# Editing a minibinder against a cupin domain-containing protein

The target was a cupin domain-containing protein from the Bacteroidota/Chlorobiota group.

Target sequence: MSDNISQQFTGDYWYKKLKLKPHPEGGYYREVYRSSELVKAEHLPERFKGARTFSTAIYFMLTIGERSRVHRIKSDEVWHFYRGLPLVIHMFGSNGSYNAVRLGSNPERGERYQYMVPAGTWFGVTVDESETGSDETVREDYSLAGCTVAPGFDFEDFEMAGDQILSAYPGYQDVLRRLL

Starting binder sequence: SLAERLKGFSPDEAFDIQVFAHFAKYYKRKHGSNLEPFYNKFVKRNPDASDDVVKELREIVEELQ

Predicted complex (target, then binder):
Amino acid sequence: MSDNISQQFTGDYWYKKLKLKPHPEGGYYREVYRSSELVKAEHLPERFKGARTFSTAIYFMLTIGERSRVHRIKSDEVWHFYRGLPLVIHMFGSNGSYNAVRLGSNPERGERYQYMVPAGTWFGVTVDESETGSDETVREDYSLAGCTVAPGFDFEDFEMAGDQILSAYPGYQDVLRRLL
Amino acid sequence: SLAERLKGFSPDEAFDIQVFAHFAKYYKRKHGSNLEPFYNKFVKRNPDASDDVVKELREIVEELQ
Repeated sequence: MSDNISQQFTGDYWYKKLKLKPHPEGGYYREVYRSSELVKAEHLPERFKGARTFSTAIYFMLTIGERSRVHRIKSDEVWHFYRGLPLVIHMFGSNGSYNAVRLGSNPERGERYQYMVPAGTWFGVTVDESETGSDETVREDYSLAGCTVAPGFDFEDFEMAGDQILSAYPGYQDVLRRLL
Repeated sequence: SLAERLKGFSPDEAFDIQVFAHFAKYYKRKHGSNLEPFYNKFVKRNPDASDDVVKELREIVEELQ
């Protein structure tokens, strides 16, 4: 028996199949779940200044050359790797530290399927392009993931980093600048 | 206010407009008050956006510039 179609997909395929929307800074997203129930602010940690849904979930996709710029939210955010090139989550800690984790399907290279970014952590995301175009087969040109946020995502909690945080991370300014 | 104007859009459209507004403010902070490059790139990448959505995005840009 001969196989007639490759199982490799492109970012354009997923864009259309999952009905993703272009993100203003690059990449693609679609919110697929928002809980219909609310937790009142009085029953949330004090950092939340209003009611929040129980949880939200999105698809998130980056293509080669795109990135998610450094931001933070007031909820824990669980990243779920689905398919494609590995992702790198770059985290900048309150003590001036830097840590990075790889999301992907190859545990032999230290890649994980899931990772939780704690509330309040500055982080950005890149595609690991080290494997692109290096062999005779067509390579995937995207990284597809999901993000689950609880309490649910709200723009009141969302903050993009500015250049002012550079001084807090000496030794990591090159990576931070690429993500600002 | 944007919150009042968003009531006239579907939930999906309202969310997308909020994404646009938030990143327009970020763009302004980083690159200055000329938002035309940001607006033009977004509209080009969103050809299926309704006329009403595009009008709202233009209004946001005019308010921030």

All structures and binding outcomes here were predicted by computation, and none was measured.

Design 1. The edits were Q18->R, F23->L, F42->E and N46->S. Judged against the starting binder, the predicted hold on the target was far looser. Binder F23 had lain against target H23, P24, E25, F158 and M160, while binder Q18, F42 and N46 had touched target F155, P24 and P22, respectively. The variant could not be placed reliably, so its contacts were unknown. Shrinking the well-connected F23 was a plausible cause, but any of the edits could have contributed. The starting binder remained the current lead.

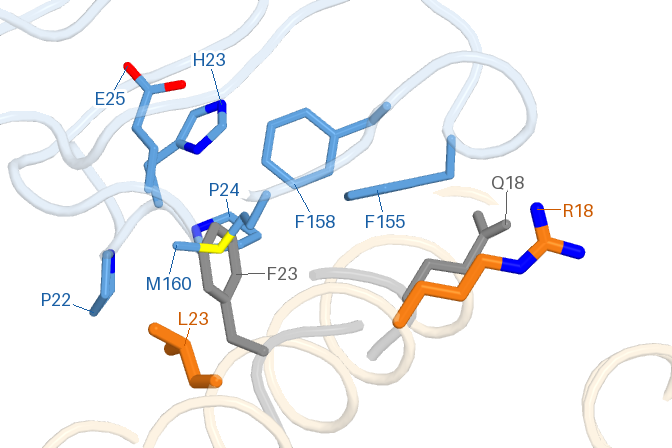
Binder edits F23->L and Q18->R near target P22, H23, P24, E25, F155, F158 and M160, with old side chains gray, new ones orange and target residues blue. Each close-up shows one of several predicted models, with close polar atoms joined by dashes; the text goes by what most predictions agree on, which may be fewer bonds.

Design 2. The edit was R45->Y. One would expect this variant to bind more weakly than the current lead. Tyrosine kept arginine's contact with target P22 but lacked its hydrogen bond to the backbone of target H23, and binder N46 lost touch with target P22. These losses, with nothing gained in exchange, may have explained the decline. The edit was dropped.

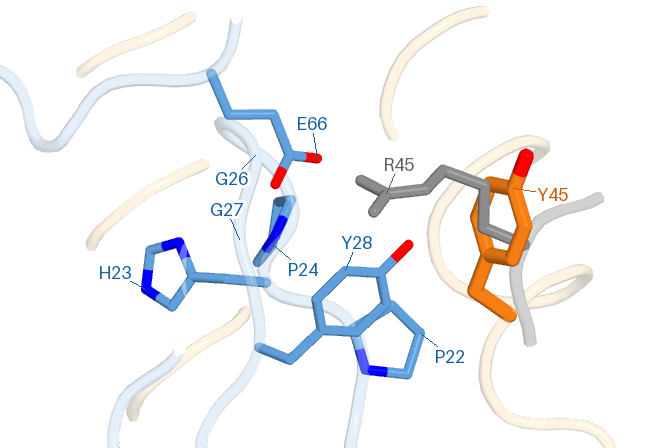
Binder edit R45->Y near target P22, H23 and P24.

Design 3. The edits were P11->Q and H22->F. Their predicted effect was to improve binding greatly, and this design became the current lead. Binder Q11 reached target R34, whereas proline had made no lasting contact. Binder F22 kept histidine's contacts with target F155 and F158 and added M160, although binder F15 lost target F155. A nonpolar ring probably suited that hydrophobic patch better than polar histidine, but the two edits' shares could not be separated.

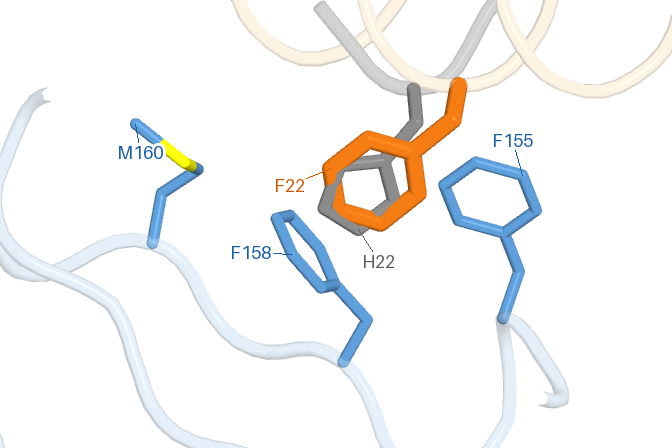
Binder edit H22->F beside target F155, F158 and M160.

Design 4. The edit was D16->H. Against the current lead, the modelled grip was firmer, and the edit was kept. Histidine gave up aspartate's salt bridge to target K21 but still rested against that lysine. It retained the hydrogen bond to target Y29 and also packed against it, while binder Y26 lost target E25. A ring able to both pack and hydrogen-bond apparently served this spot better than a negative charge.

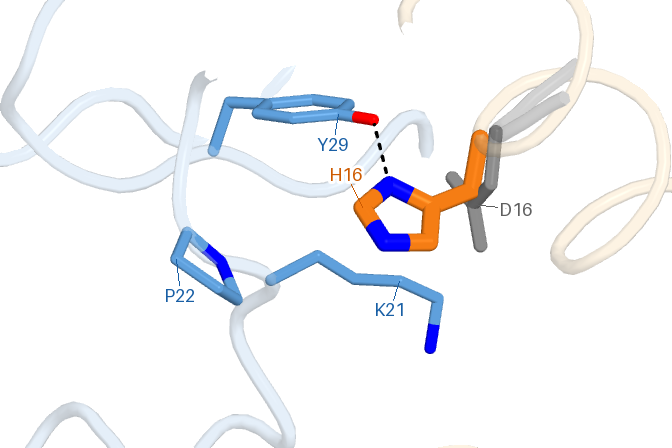
Binder edit D16->H beside target K21, P22 and Y29.

Design 5. The edits were N34->D, K44->R, L57->A and E59->R. The variant was expected to bind more tightly than the current lead, and all four were carried forward. None of these positions touched the target consistently, before or after. Elsewhere, binder Y27 gained a hydrogen bond to target E25, while binder H16 and F42 stopped packing against target Y29 and P24, respectively. The contacts did not clearly explain the gain.

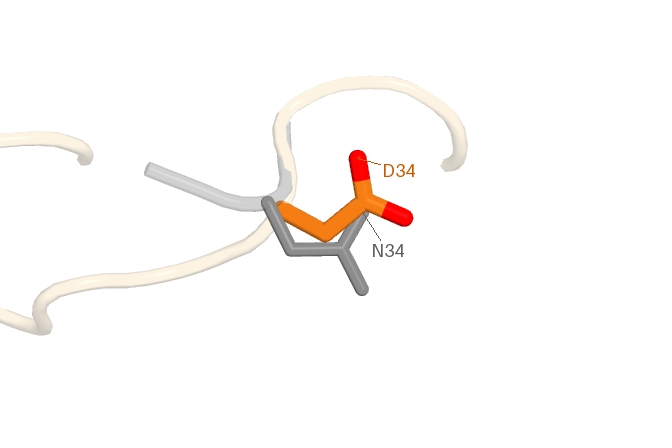
Binder edit N34->D, with no target residue near enough to draw.

Design 6. The edits were Y27->I and N46->L. Together they reduced predicted binding relative to the current lead, and neither was kept. Binder I27, with no hydroxyl, lost the hydrogen bond to target E25, whereas binder L46 touched target P22 as asparagine had. Binder H16 regained its packing against target Y29. The change at binder position 27 was the more visible loss, though it was not tested alone.

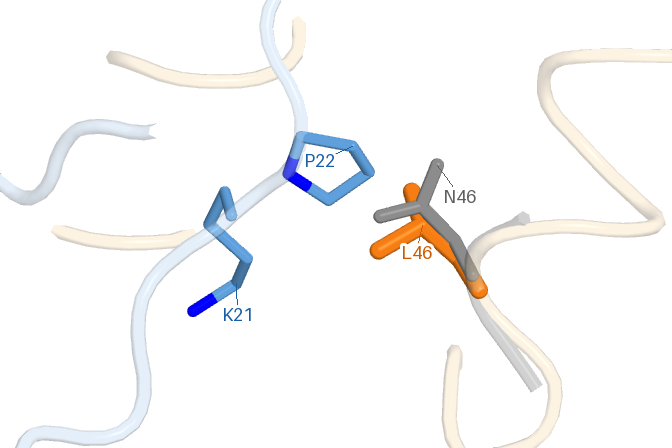
Binder edit N46->L near target K21 and P22.

Design 7. The edit was F22->K. The computed hold was looser than the current lead's, so F22 stayed. Lysine still lay against target F155 and F158, and even hydrogen-bonded to their backbone, but it lost target M160. Some contacts appeared elsewhere, while binder Q11, D12 and Y27 lost their links to target R34, K21 and E25, respectively. This single edit suggested that new hydrogen bonds could not replace a ring covering the hydrophobic patch.

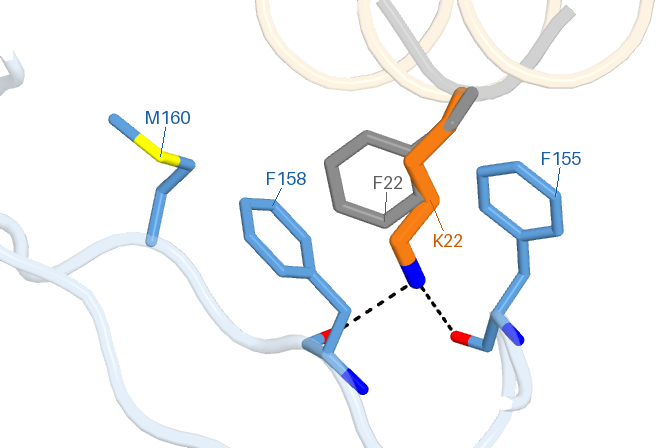
Binder edit F22->K beside target F155, F158 and M160.

Design 8. The edits were Q18->W and F22->V. One would expect far weaker binding than with the current lead, and both were discarded. Binder W18 touched only target F155, as glutamine had. Binder V22 kept target F155 but no longer reached F158 or M160, and the same three outlying links broke as in design 7. Position 22 seemed to need reach as well as hydrophobicity, although the bulky tryptophan may also have hurt.

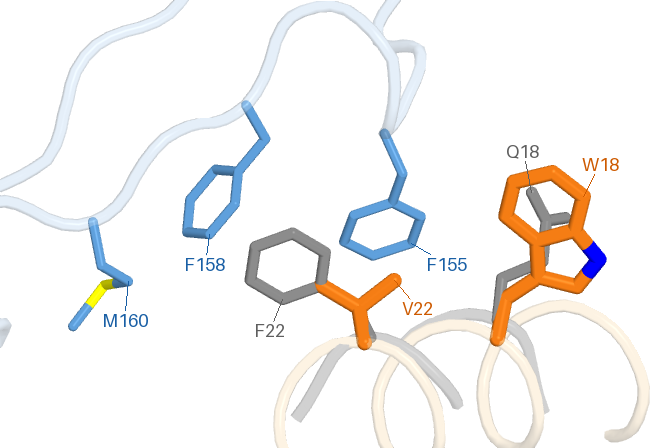
Binder edits F22->V and Q18->W beside target F155, F158 and M160.

Design 9. The edits were H16->I and F23->R. They sharply reduced predicted binding, leaving the current lead in place. No trustworthy bound arrangement emerged, so only the old contacts offered clues. Isoleucine's side chain could not supply binder H16's hydrogen bond to target Y29, and arginine brought a charge where binder F23 had nestled among target P24, F158 and M160. Either could have been costly.

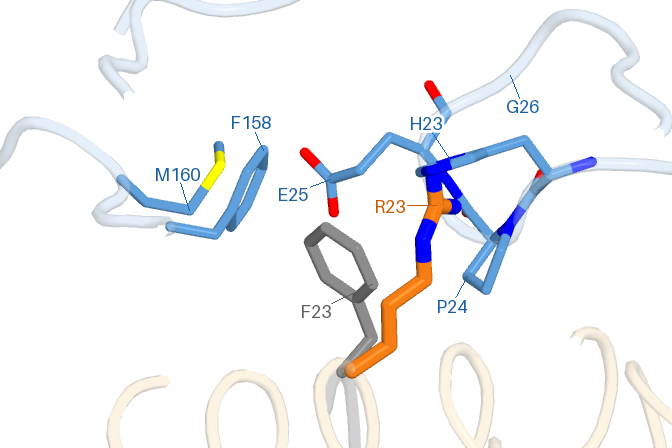
Binder edit F23->R, laid onto the earlier design's pose, near target H23, P24, E25, F158 and M160.

Design 10. The edits were H16->E and F23->R. Compared with the current lead, the predicted grip was far looser, and neither was retained. Again the binder had no dependable placement. An acidic residue at binder position 16 had been compatible with the starting complex, so suspicion fell on F23->R, despite the potentially attractive target E25 nearby. That remained an inference, since the edit was not isolated.

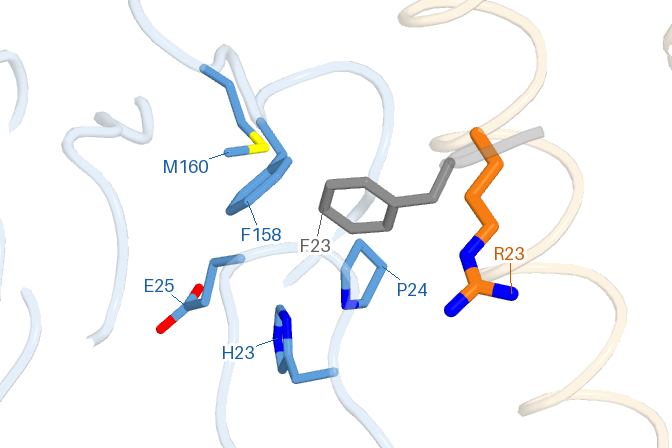
Binder edit F23->R beside target H23, P24, E25, F158 and M160.

Design 11. The edit was V19->K. This variant was expected to bind far more weakly than the current lead and was set aside. Binder V19 had sat among target P24, Y29 and F155, and with lysine no convincing complex was found. A long, charged side chain probably could neither fit between those rings nor stay hydrated there.

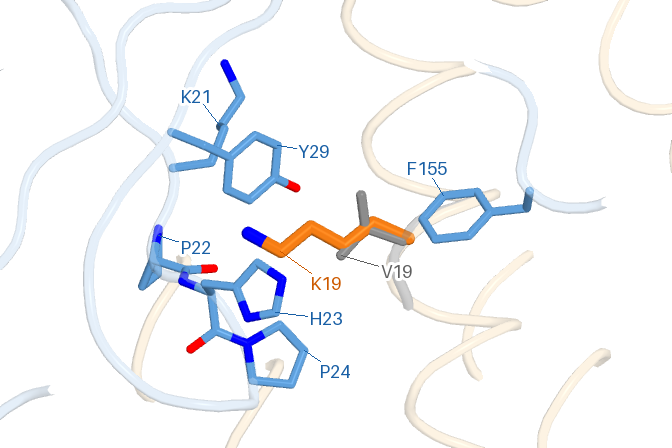
Binder edit V19->K, laid onto the earlier design's pose, near target P24, Y29 and F155.

Design 12. The edits were F15->W and Y26->Q. Their modelled effect was a large drop in binding, and the current lead stood. Binder W15 kept target Y29, E31 and F153 and added F155, but binder Q26 lost tyrosine's contact with target M160. Binder Q11 and Q18 also left target R34 and F155, respectively, and binder H16 lost its hydrogen bond to target Y29. The larger ring may have displaced its neighbours, though the loss at position 26 could have mattered as much.

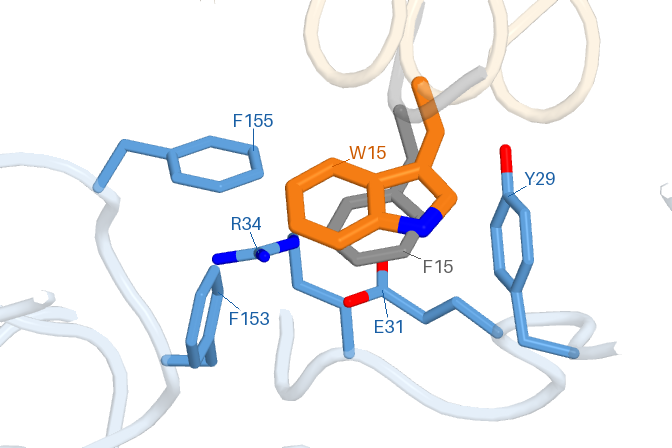
Binder edit F15->W beside target Y29, E31, R34, F153 and F155.

Design 13. The edits were H16->Y and K30->R. Judged against the current lead, the predicted hold was looser, and both were dropped. Binder Y16 stayed against target K21 but made no hydrogen bond to target Y29. Binder K30 had only grazed target G162, whereas its replacement approached the likewise positive target R69. Target E25 also traded its hydrogen bond with binder Y27 for packing with binder Y26. Repulsion, a poorer fit at position 16, or both may have been responsible.

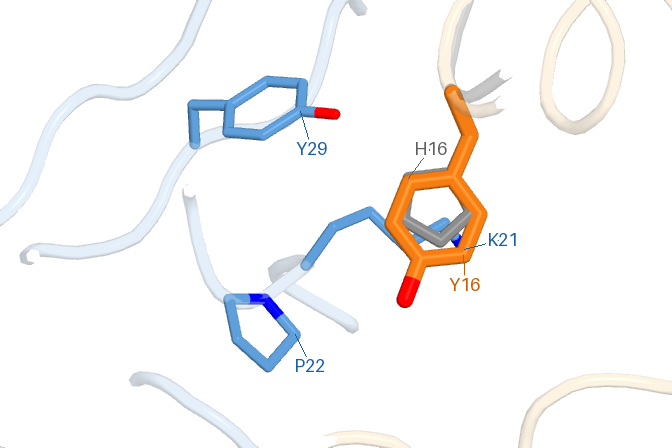
Binder edit H16->Y beside target K21, P22 and Y29.

Design 14. The edit was S33->N. One would expect this variant to bind about as tightly as the current lead, which was retained. Neither side chain at this binder loop position made a lasting target contact. Target E25 again switched from binder Y27 to Y26, suggesting that this exchange mattered little.

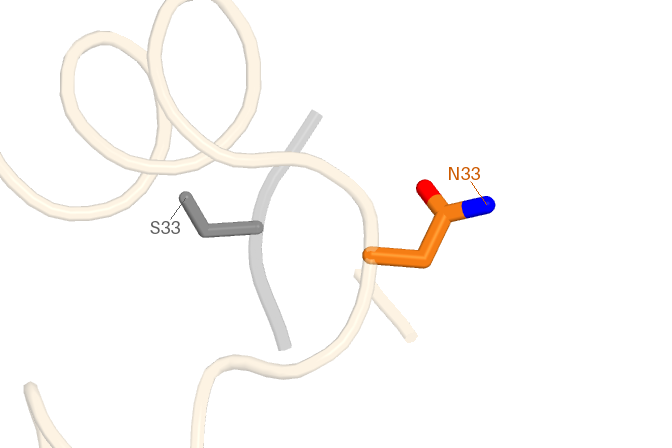
Binder edit S33->N, with the old binder laid onto the new pose and no target residue near enough to draw.

Design 15. The edits were Y26->R and R45->E. They improved predicted binding over the current lead, and both were kept. Binder R26 preserved the contact with target M160 and formed a salt bridge with target E25, despite lying near target R69. Binder E45 still touched target P22 but lacked the hydrogen bond to target H23. Binder Q11 gained a hydrogen bond to target E31, while binder H16 and Y27 lost theirs and N46 left target P22. Design 2 had shared some of these losses without any gains, so the new interactions plausibly outweighed them here, though neither edit was tested alone.

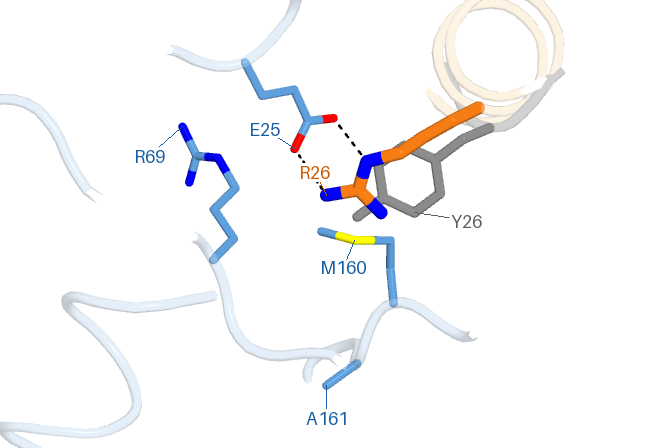
Binder edit Y26->R beside target E25, R69, M160 and A161.

Design 15 was the best overall, with a confidently modelled interface and far better predicted binding than the start. It carried P11->Q, D16->H, H22->F, Y26->R, N34->D, K44->R, R45->E, L57->A and E59->R.

Final binder sequence: SLAERLKGFSQDEAFHIQVFAFFAKRYKRKHGSDLEPFYNKFVRENPDASDDVVKEARRIVEELQ

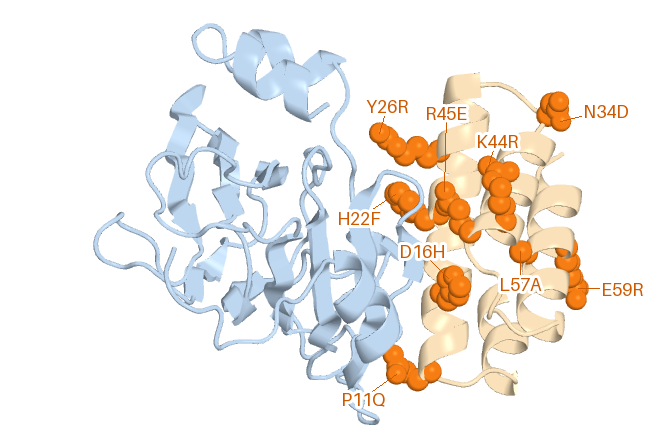
The whole final complex, with the target pale blue, the binder pale orange and side chains that differ from the start as orange spheres.

The predictions favored a hydrophobic face on the binder's second helix: F15 against target Y29 and F153, a compact V19 among target P24, Y29 and F155, F22 across target F155, F158 and M160, and F23 bridging target P24, F158 and M160. Around that face, the favored design placed polar partners: binder Q11 at target E31 and R34, binder D12 at target K21 and R30, binder H16 at target K21, and binder R26 at target E25.

The predictions argued most directly against lysine at binder positions 19 and 22. From combined edits only, they also disfavored replacing binder F23, shrinking F22, tryptophan at 15 or 18, and losing position 26's contact with target M160. Overall, they favored keeping the hydrophobic centre intact and tolerated exchanges of hydrogen bonds around its rim.